# Fitting a nanobody to a helical, charged surface

How does a binder hold on to helices whose nonpolar side chains lie scattered among charged ones? Covering nonpolar surface is generally favorable, but taking water away from a charge is costly unless a partner replaces it. This site on a bacterial DUF4298 domain-containing protein poses that problem, with glutamates and arginines beside alanines, isoleucines and a leucine.

Target sequence: MALLEKVRRLERYVQLTDGQVDDVLESTLDKMLERERQRLLRQQARLEAQIADFEARYGWNSEEFYHRFERGELGDDTDFVEWSATIEMLRDLQRTIDLLGGESTE

Starting nanobody: EVQLVESGGGLVQAGGSLRLFCAASGFTVSSYYMAWLRQAPGKRREWVALIYISGITNYAKSVKDRFTISRDNAKNTVSLQMNSLKPEDTAIYFCAKLKYVTSDEIDSWGQGTQVTVSS

Predicted structure:
């Protein structure tokens, strides 16, 4: 059974009980969500370290780099393509963390 | 309501030190990129220091090795230790909350605190 189908079955079950599931099930779900949140936070830290390494090598913060790169002022060096992609991956990851119910921008 | 209040500014002689504080309310400082920016008279606002969500820090070249950004998650504050101050560090210093590692979308910033460095 595919993971998404299992989740959808659990959703329907919870809806049928009007959200009144037993404490063990609720606690298990909380632990699963927290474990996944922590996994994503570790991935975020790795992307941040990658960005920080680029910043140290070039002496630019990422705002300065990204602004100049998008204007075409820096060319297509492999480092700059990778740096730009890492910034965008970090933004996408942060949106995923927000959807999972982690700390948000509110 | 999100609020950021800067403090700790003042007048100091060149070579001296100051520590700035940013008290945050309405959000958790460890969940966002937090930054110090500054604006000198007649100049554009510029980045000074950034602390990432993971705790990694980054500094403008002009302040590297003299300034240190840190955060206190228990007090929900961010601070900027400024050592070996120079007259060119004279500016209004702002604490900022950022959504992304680039500052295109600064969510909030405070009113600022004046730092004046005399020669």
């Amino acid at each position: 059974m595919a993971l998404l189908e299992k989740v959808r079955r659990l959703e329907r079950y919870v809806q049928l009980t009007d959200g009144q599931v037993d404490d063990v099930l609720e606690s298990t779900l909380d632990k699963m969500l927290e474990r996944e949140r922590q996994r994503l936070l570790r991935q975020q830290a790795r992307l941040e370290a990658q960005i920080a390494d680029f910043e140290a090598r070039y002496g630019w913060n990422s705002e300065e780099f990204y602004h100049r790169f998008e204007r075409g002022e820096l060319g297509d060096d492999t480092d700059f393509v990778e740096w730009s992609a890492t910034i965008e991956m970090l933004r996408d990851l942060q949106r995923t963390i927000d959807l999972l119910g982690g700390e948000s921008t509110e | 309501e999100v609020q950021l209040v800067e403090s700790g500014g003042g007048l100091v002689q060149a070579g001296g030190s100051l520590r700035l504080f940013c008290a945050a309310s309405g959000f958790t400082v460890s969940s966002y990129y937090m930054a110090w920016l500054r604006q000198a008279p007649g100049k554009r606002r510029e980045w000074v220091a950034l602390i990432y969500i993971s705790g990694i820090t980054n500094y403008a070249k002009s302040v590297k090795d003299r300034f240190t950004i840190s955060r206190d998650n228990a007090k929900n504050t961010v601070s900027l230790q400024m050592n070996s101050l120079k007259p060119e560090d004279t500016a209004i210093y702002f604490c900022a909350k950022l959504k992304y590692v680039t500052s295109d979308e600064i969510d909030s910033w405070g009113q600022g605190t004046q730092v004046t460095v005399s020669s």

All structures and changes in binding described here are computed, and none has been checked by experiment. Numbering is sequential along each chain and follows no antibody scheme.

At the start, the nanobody's CDR2 loop lies along the target helix spanning Q44 to E55, while CDR3 reaches target residues around E63 and I87. Every mutation is in the nanobody, and each variant is built on and compared with the best design so far.

## T102V

T102 in CDR3 rests against target S62, E63, Y66 and I87 and hydrogen-bonds to R91. What happens when valine replaces its hydroxyl with a methyl?

Prediction: Computed binding goes up, and T102V is kept. Valine has the same neighbors, with a backbone hydrogen bond to target R91. A nonpolar group of similar shape probably suits target Y66 and I87 better.

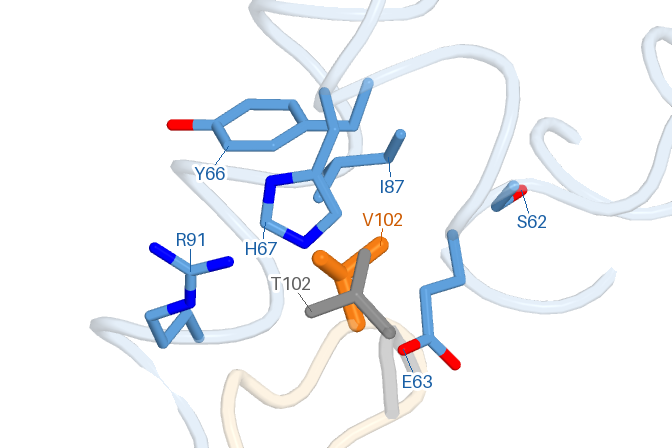
T102V, with the old side chain gray, the new one orange, and target residues including Y66, I87 and R91 blue. Only one of the repeated predictions is pictured each time, with dashes for its possible hydrogen bonds; the text follows the consensus of the predictions, so the two can differ.

## N58S

N58 in CDR2 leans on target E55 and hydrogen-bonds to it and to the backbone of target A52. How does the shorter serine compare?

Prediction: The variant ranks better and becomes the best design so far. Serine retains only the hydrogen bond to target E55, so the contacts do not explain the gain. Perhaps it makes that bond with less crowding.

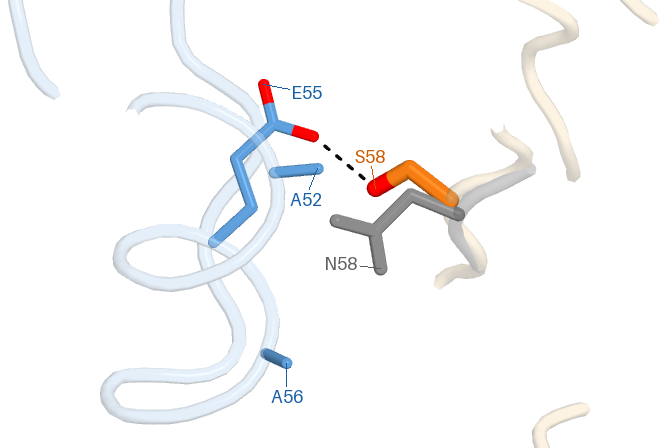
N58S beside target A52, E55 and A56.

## I53H

I53 in CDR2 only grazes target Q44, E48 and Q94. What does histidine do among these polar neighbors?

Prediction: The mutation is predicted to be deleterious, so isoleucine stays. Histidine settles against target Q44, and binder Y100 gains contact with target R95. These added contacts leave the loss unexplained, though a rigid ring may fit awkwardly.

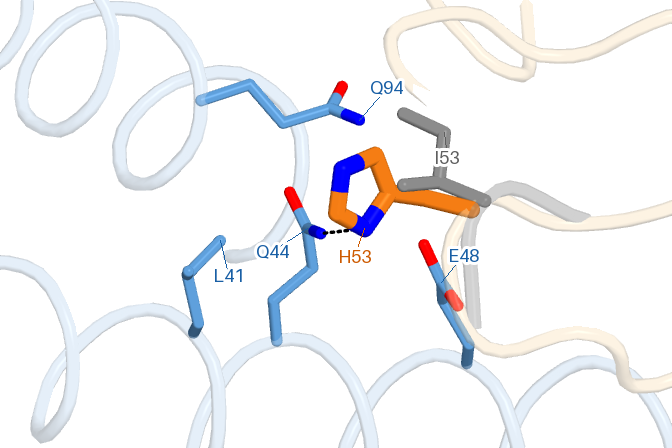
I53H near target Q44, E48 and Q94.

## K99I

K99 in CDR3 makes only a glancing contact with target Q94. What follows from exchanging it for uncharged, branched isoleucine?

Prediction: There is a large predicted loss, and lysine stays. No reliable bound arrangement emerges. So light a contact cannot explain this, but the positive charge may matter near an acidic target, or branching may disturb the loop.

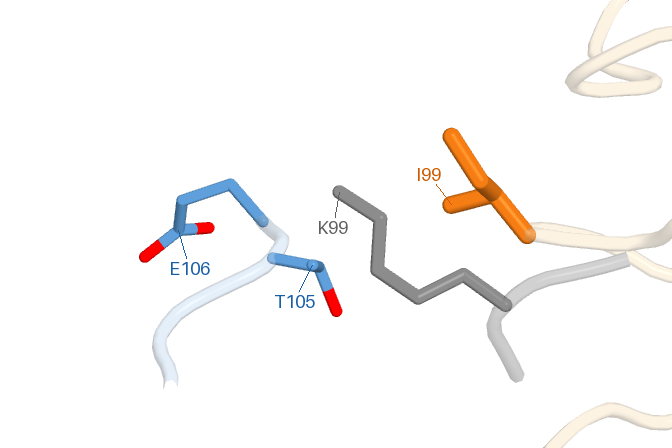
K99I laid onto the earlier pose, with target T105 and E106.

## Y52H, I56L and S103Y

Binder Y52 lies against target E48, I51 and A52 and hydrogen-bonds to E55. Binder I56 touches target E48 and A49, and binder S103 brushes target E63. How do histidine, leucine and tyrosine fare in their places?

Prediction: The variant ranks far worse and is dropped. It cannot be placed on the target with confidence. A smaller, more polar ring at 52 may cover the helix poorly, but the three effects cannot be separated.

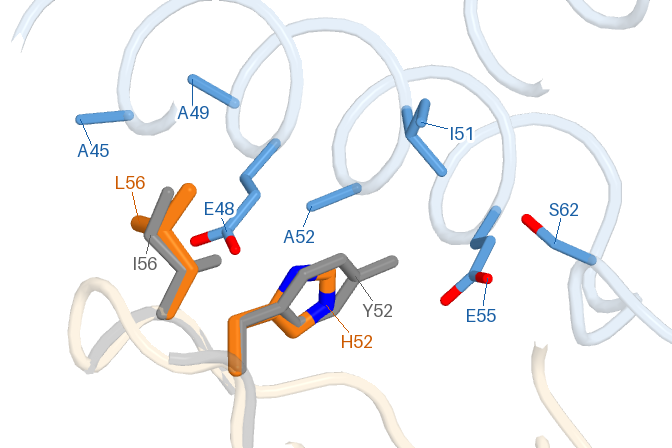
Y52H and I56L laid onto the earlier pose, near target E48, A49, I51 and E55.

## I53P, K99E and V102T

Binder I53 skims target Q44, E48 and Q94, the last of which binder K99 also brushes. Binder V102 sits against target S62, E63, Y66 and I87. What comes of combining a proline, a charge reversal and a restored hydroxyl?

Prediction: Computed binding falls sharply, and none of the mutations is kept. The bound geometry is uncertain. V102T undoes an earlier gain, glutamate may be repelled by target acids, and proline may distort CDR2.

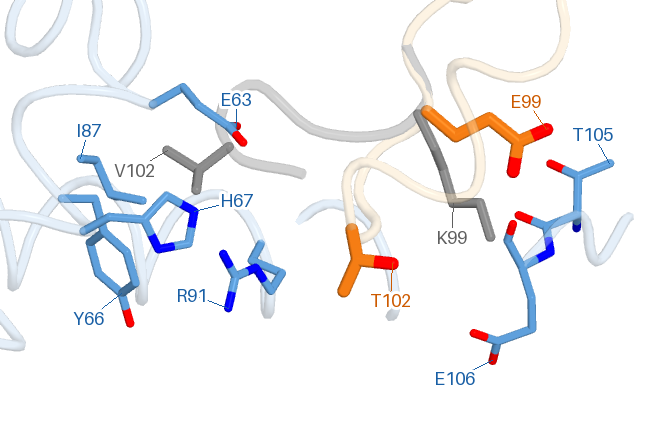
V102T and K99E laid onto the earlier pose, with target Y66, I87, T105 and E106.

## Y52D

The ring of binder Y52 covers target E48, I51 and A52, and the residue hydrogen-bonds to E55. What does a small carboxylate do here?

Prediction: The predicted effect is strongly negative, so tyrosine stays. No dependable complex is obtained. Aspartate probably both removes packing surface and brings a negative charge close to target E48 and E55.

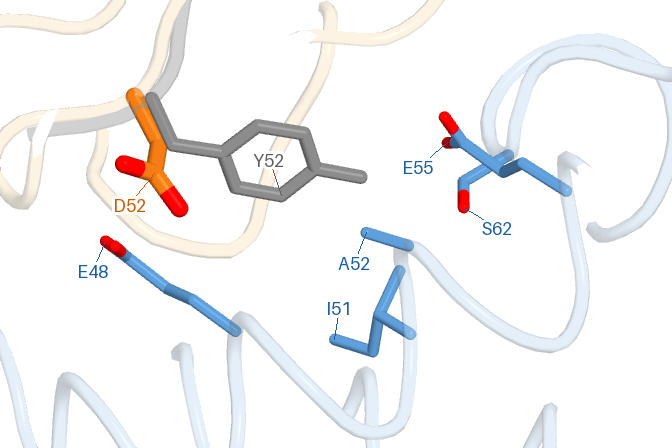
Y52D laid onto the earlier pose, beside target E48, I51, A52 and E55.

## Y52W, S58P and D104N

Binder Y52 and S58 both hydrogen-bond to target E55, with the tyrosine also resting on that helix, while binder D104 grazes target H67. What happens with a larger ring, a proline and a neutral amide?

Prediction: This combination ranks far worse and is set aside. The nanobody is modelled in a different position, with W52 on target S84 and A85, P58 on target F69, and N104 hydrogen-bonded to target T86 and the backbone of E82. The altered CDR2 may no longer fit its original site, though no single mutation can be blamed.

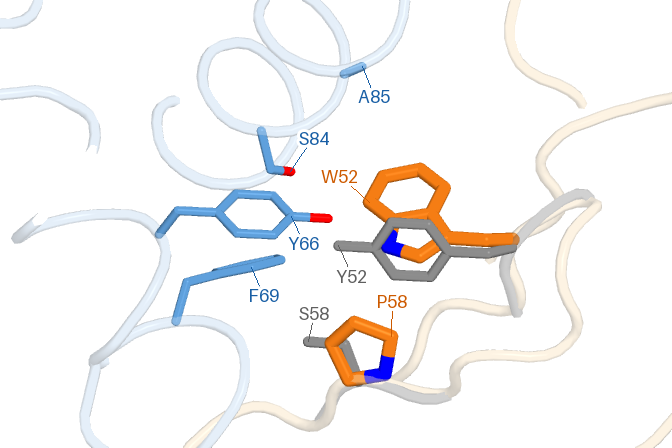
Y52W and S58P, with the old binder laid onto the variant's pose, near target Y66, F69, S84 and A85.

## L98K, K99R and V101L

In CDR3, L98 has no consistent target contact, K99 brushes target Q94, and V101 only just reaches target I51, E55, S62, I87 and L90. What do three longer side chains, one adding a positive charge, change?

Prediction: Together they are predicted to be beneficial, and all are carried forward. K98 forms a salt bridge with target E63, R99 forms one with target D98, and L101 nestles against target I51, S62 and L90. Binder Y100 gains contact with target R95, while binder Y33 and Y52 lose packing against target Q94 and I51, respectively. Charge pairing and fuller nonpolar contact plausibly both help, in unknown shares.

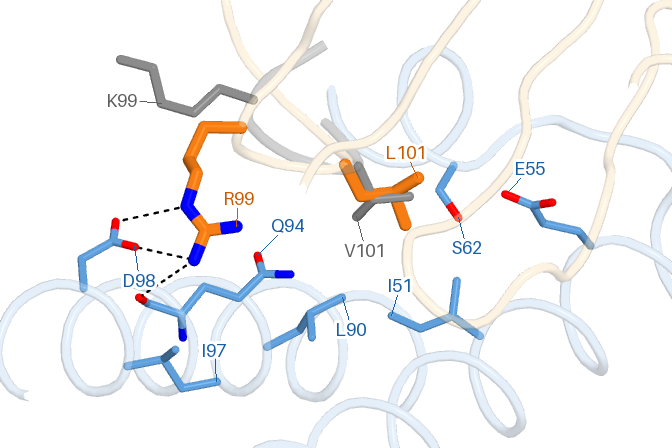
V101L and K99R with target I51, S62, L90, Q94 and D98.

## Y52F

Binder Y52 now touches target E48 and A52 and still hydrogen-bonds to E55. What is the effect of removing just its hydroxyl?

Prediction: The mutation is predicted to be neutral, and tyrosine stays. Phenylalanine loses the hydrogen bond but lies against target E48, I51 and A52. Set beside Y52D, this suggests that the ring matters more than the hydroxyl.

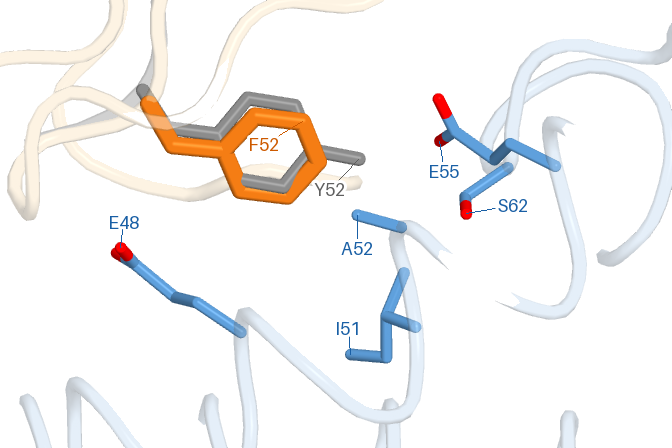
Y52F beside target E48, I51, A52 and E55.

## Y52L, L101Y and V102Y

Binder Y52 meets target E48, A52 and E55. In CDR3, L101 contacts target I51, S62 and L90, and V102 contacts target S62, E63, Y66 and I87. What if CDR2 gives up a ring and CDR3 takes on two?

Prediction: A large predicted loss results, and the variant is discarded. With no trustworthy placement, its contacts are unknown. The tyrosines may be too bulky, and losing the ring at 52 may add to the cost.

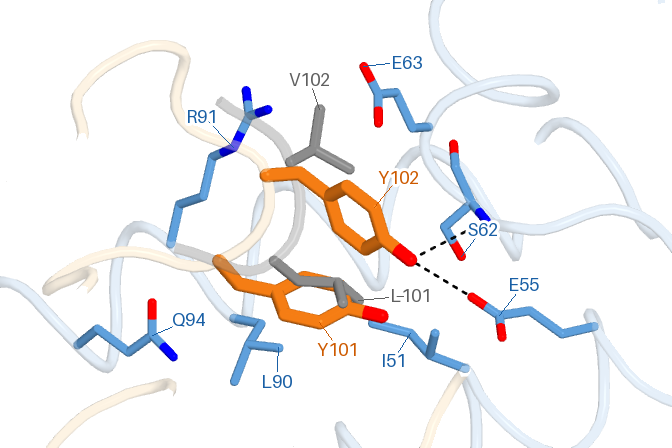
V102Y and L101Y with target I51, S62, E63, L90 and R91.

## I53K

Binder I53 now rests on target Q44. How does a flexible, positively charged lysine compare?

Prediction: It ranks about the same and is not adopted. Lysine touches target Q44 and Q94 without forming a salt bridge. The position seems able to accept a charge without rewarding it.

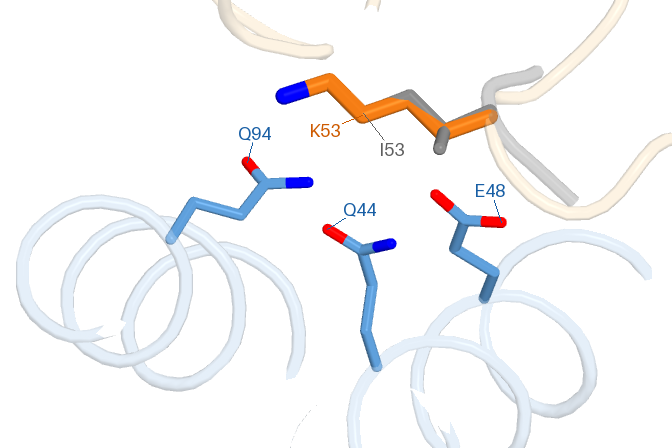
I53K near target Q44, E48 and Q94.

## I53M, I56L and S58N

Along CDR2, I53 touches target Q44, I56 covers target E48, A49 and A52, and S58 hydrogen-bonds to target E55. What do three chemically conservative mutations add up to?

Prediction: Computed binding goes down, leaving the best design so far unchanged. M53 only skims the target, L56 keeps just target A49, and N58 touches and hydrogen-bonds to target E55. Thinner packing and the reversal of N58S could each contribute.

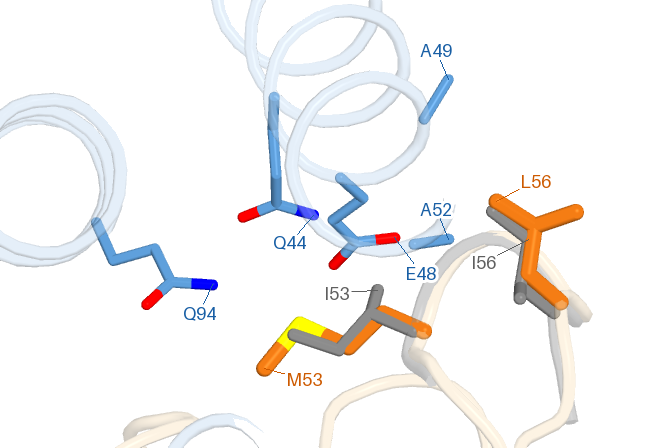
I56L and I53M with target Q44, E48, A49 and A52.

## I56Y

Binder I56 lies across target E48, A49 and A52. What happens when an aromatic ring takes its place?

Prediction: Computed binding is essentially unchanged, and isoleucine stays. Tyrosine covers the same residues, while binder Y52 gains contact with target I51 and binder R99 with target Q94. The small target alanines probably leave room for either shape.

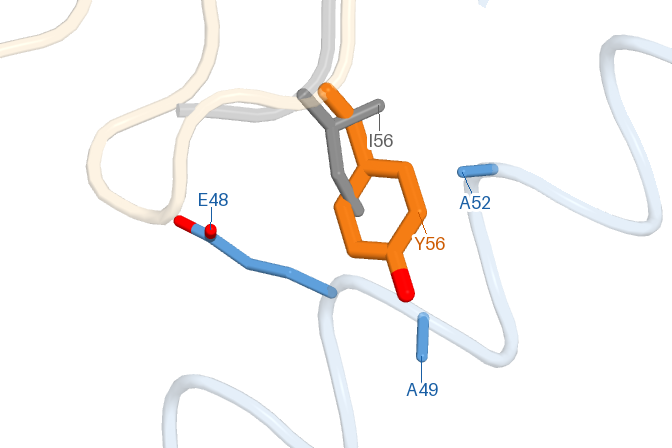
I56Y against target E48, A49 and A52.

## S58N, K98L and V102T

Binder S58 hydrogen-bonds to target E55, binder K98 pairs with target E63, and binder V102 sits among target S62, E63, Y66 and I87. What if all three return to their starting residues?

Prediction: The predicted effect is negative, so the reversions are not kept. L98 loses the salt bridge, while N58 still bonds to target E55. New hydrogen bonds, from T102 to target R91 and from the backbone of binder S103 to target E63, apparently do not compensate. This agrees with the earlier gains but does not isolate position 98.

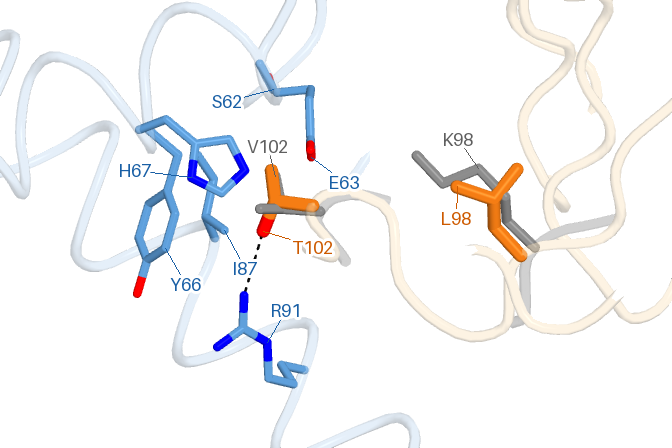
V102T and K98L with target E63, Y66, I87 and R91.

## K98N, L101W and V102Y

Binder K98 pairs with target E63, while L101 and V102 cover a target patch including I51, Y66, I87 and L90. How do an amide and two aromatic side chains fare?

Prediction: The variant ranks far worse and is dropped. N98 has no lasting contact, W101 keeps only target S62, and Y102 shifts to target R91. Binder Y100 trades packing on target R91 for a hydrogen bond to D98, and binder I53 and I56 lose contact with target Q44 and E48, respectively. The large rings may pry the interface apart, compounding the lost charge pair.

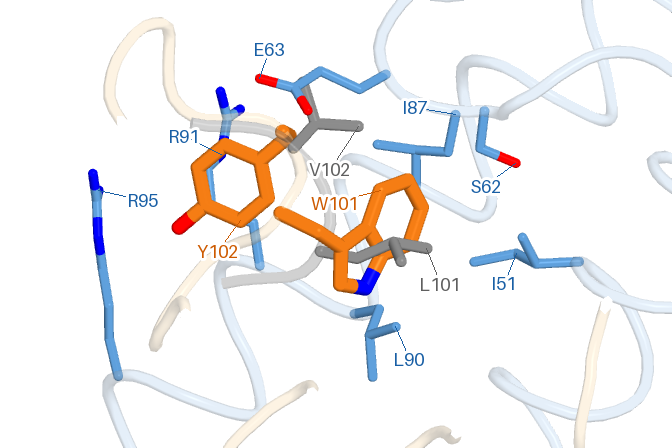
V102Y and L101W with target I51, S62, I87, L90 and R91.

## What this target wants from a binder

The best design overall carries N58S, L98K, K99R, V101L and T102V. It ranks far better than the start in predicted binding, and its interface is modelled with moderate confidence.

Final sequence: EVQLVESGGGLVQAGGSLRLFCAASGFTVSSYYMAWLRQAPGKRREWVALIYISGITSYAKSVKDRFTISRDNAKNTVSLQMNSLKPEDTAIYFCAKKRYLVSDEIDSWGQGTQVTVSS

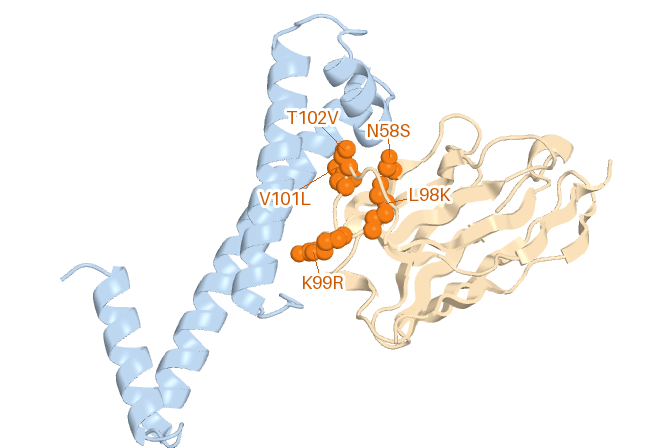
The final complex, with the target pale blue, the binder pale orange, and side chains that differ from the start as orange spheres.

In CDR3, the predictions favor moderately sized nonpolar side chains, L101 and V102, over target I51, Y66, I87 and L90. They also favor positive charges at binder positions 98 and 99, facing target E63 and D98, although K98, R99 and L101 are supported mainly as a group.

In CDR2, they favor tyrosine or phenylalanine at 52 and a small hydrogen-bonding serine at 58. Position 53 accepts isoleucine or lysine, and 56 accepts isoleucine or tyrosine. Binder Y33 and S54 hydrogen-bond to target E48, and binder Y100 lies on target R91, Q94 and R95, but no variant tests their importance.

The predictions argue against aspartate at 52, histidine at 53 and isoleucine at 99. Combined mutations also suggest avoiding CDR2 prolines, an acid at 99, and paired bulky rings at 101 and 102. Overall, they favor side chains sized to the nonpolar patches, with positive charges placed to reach the surrounding acids.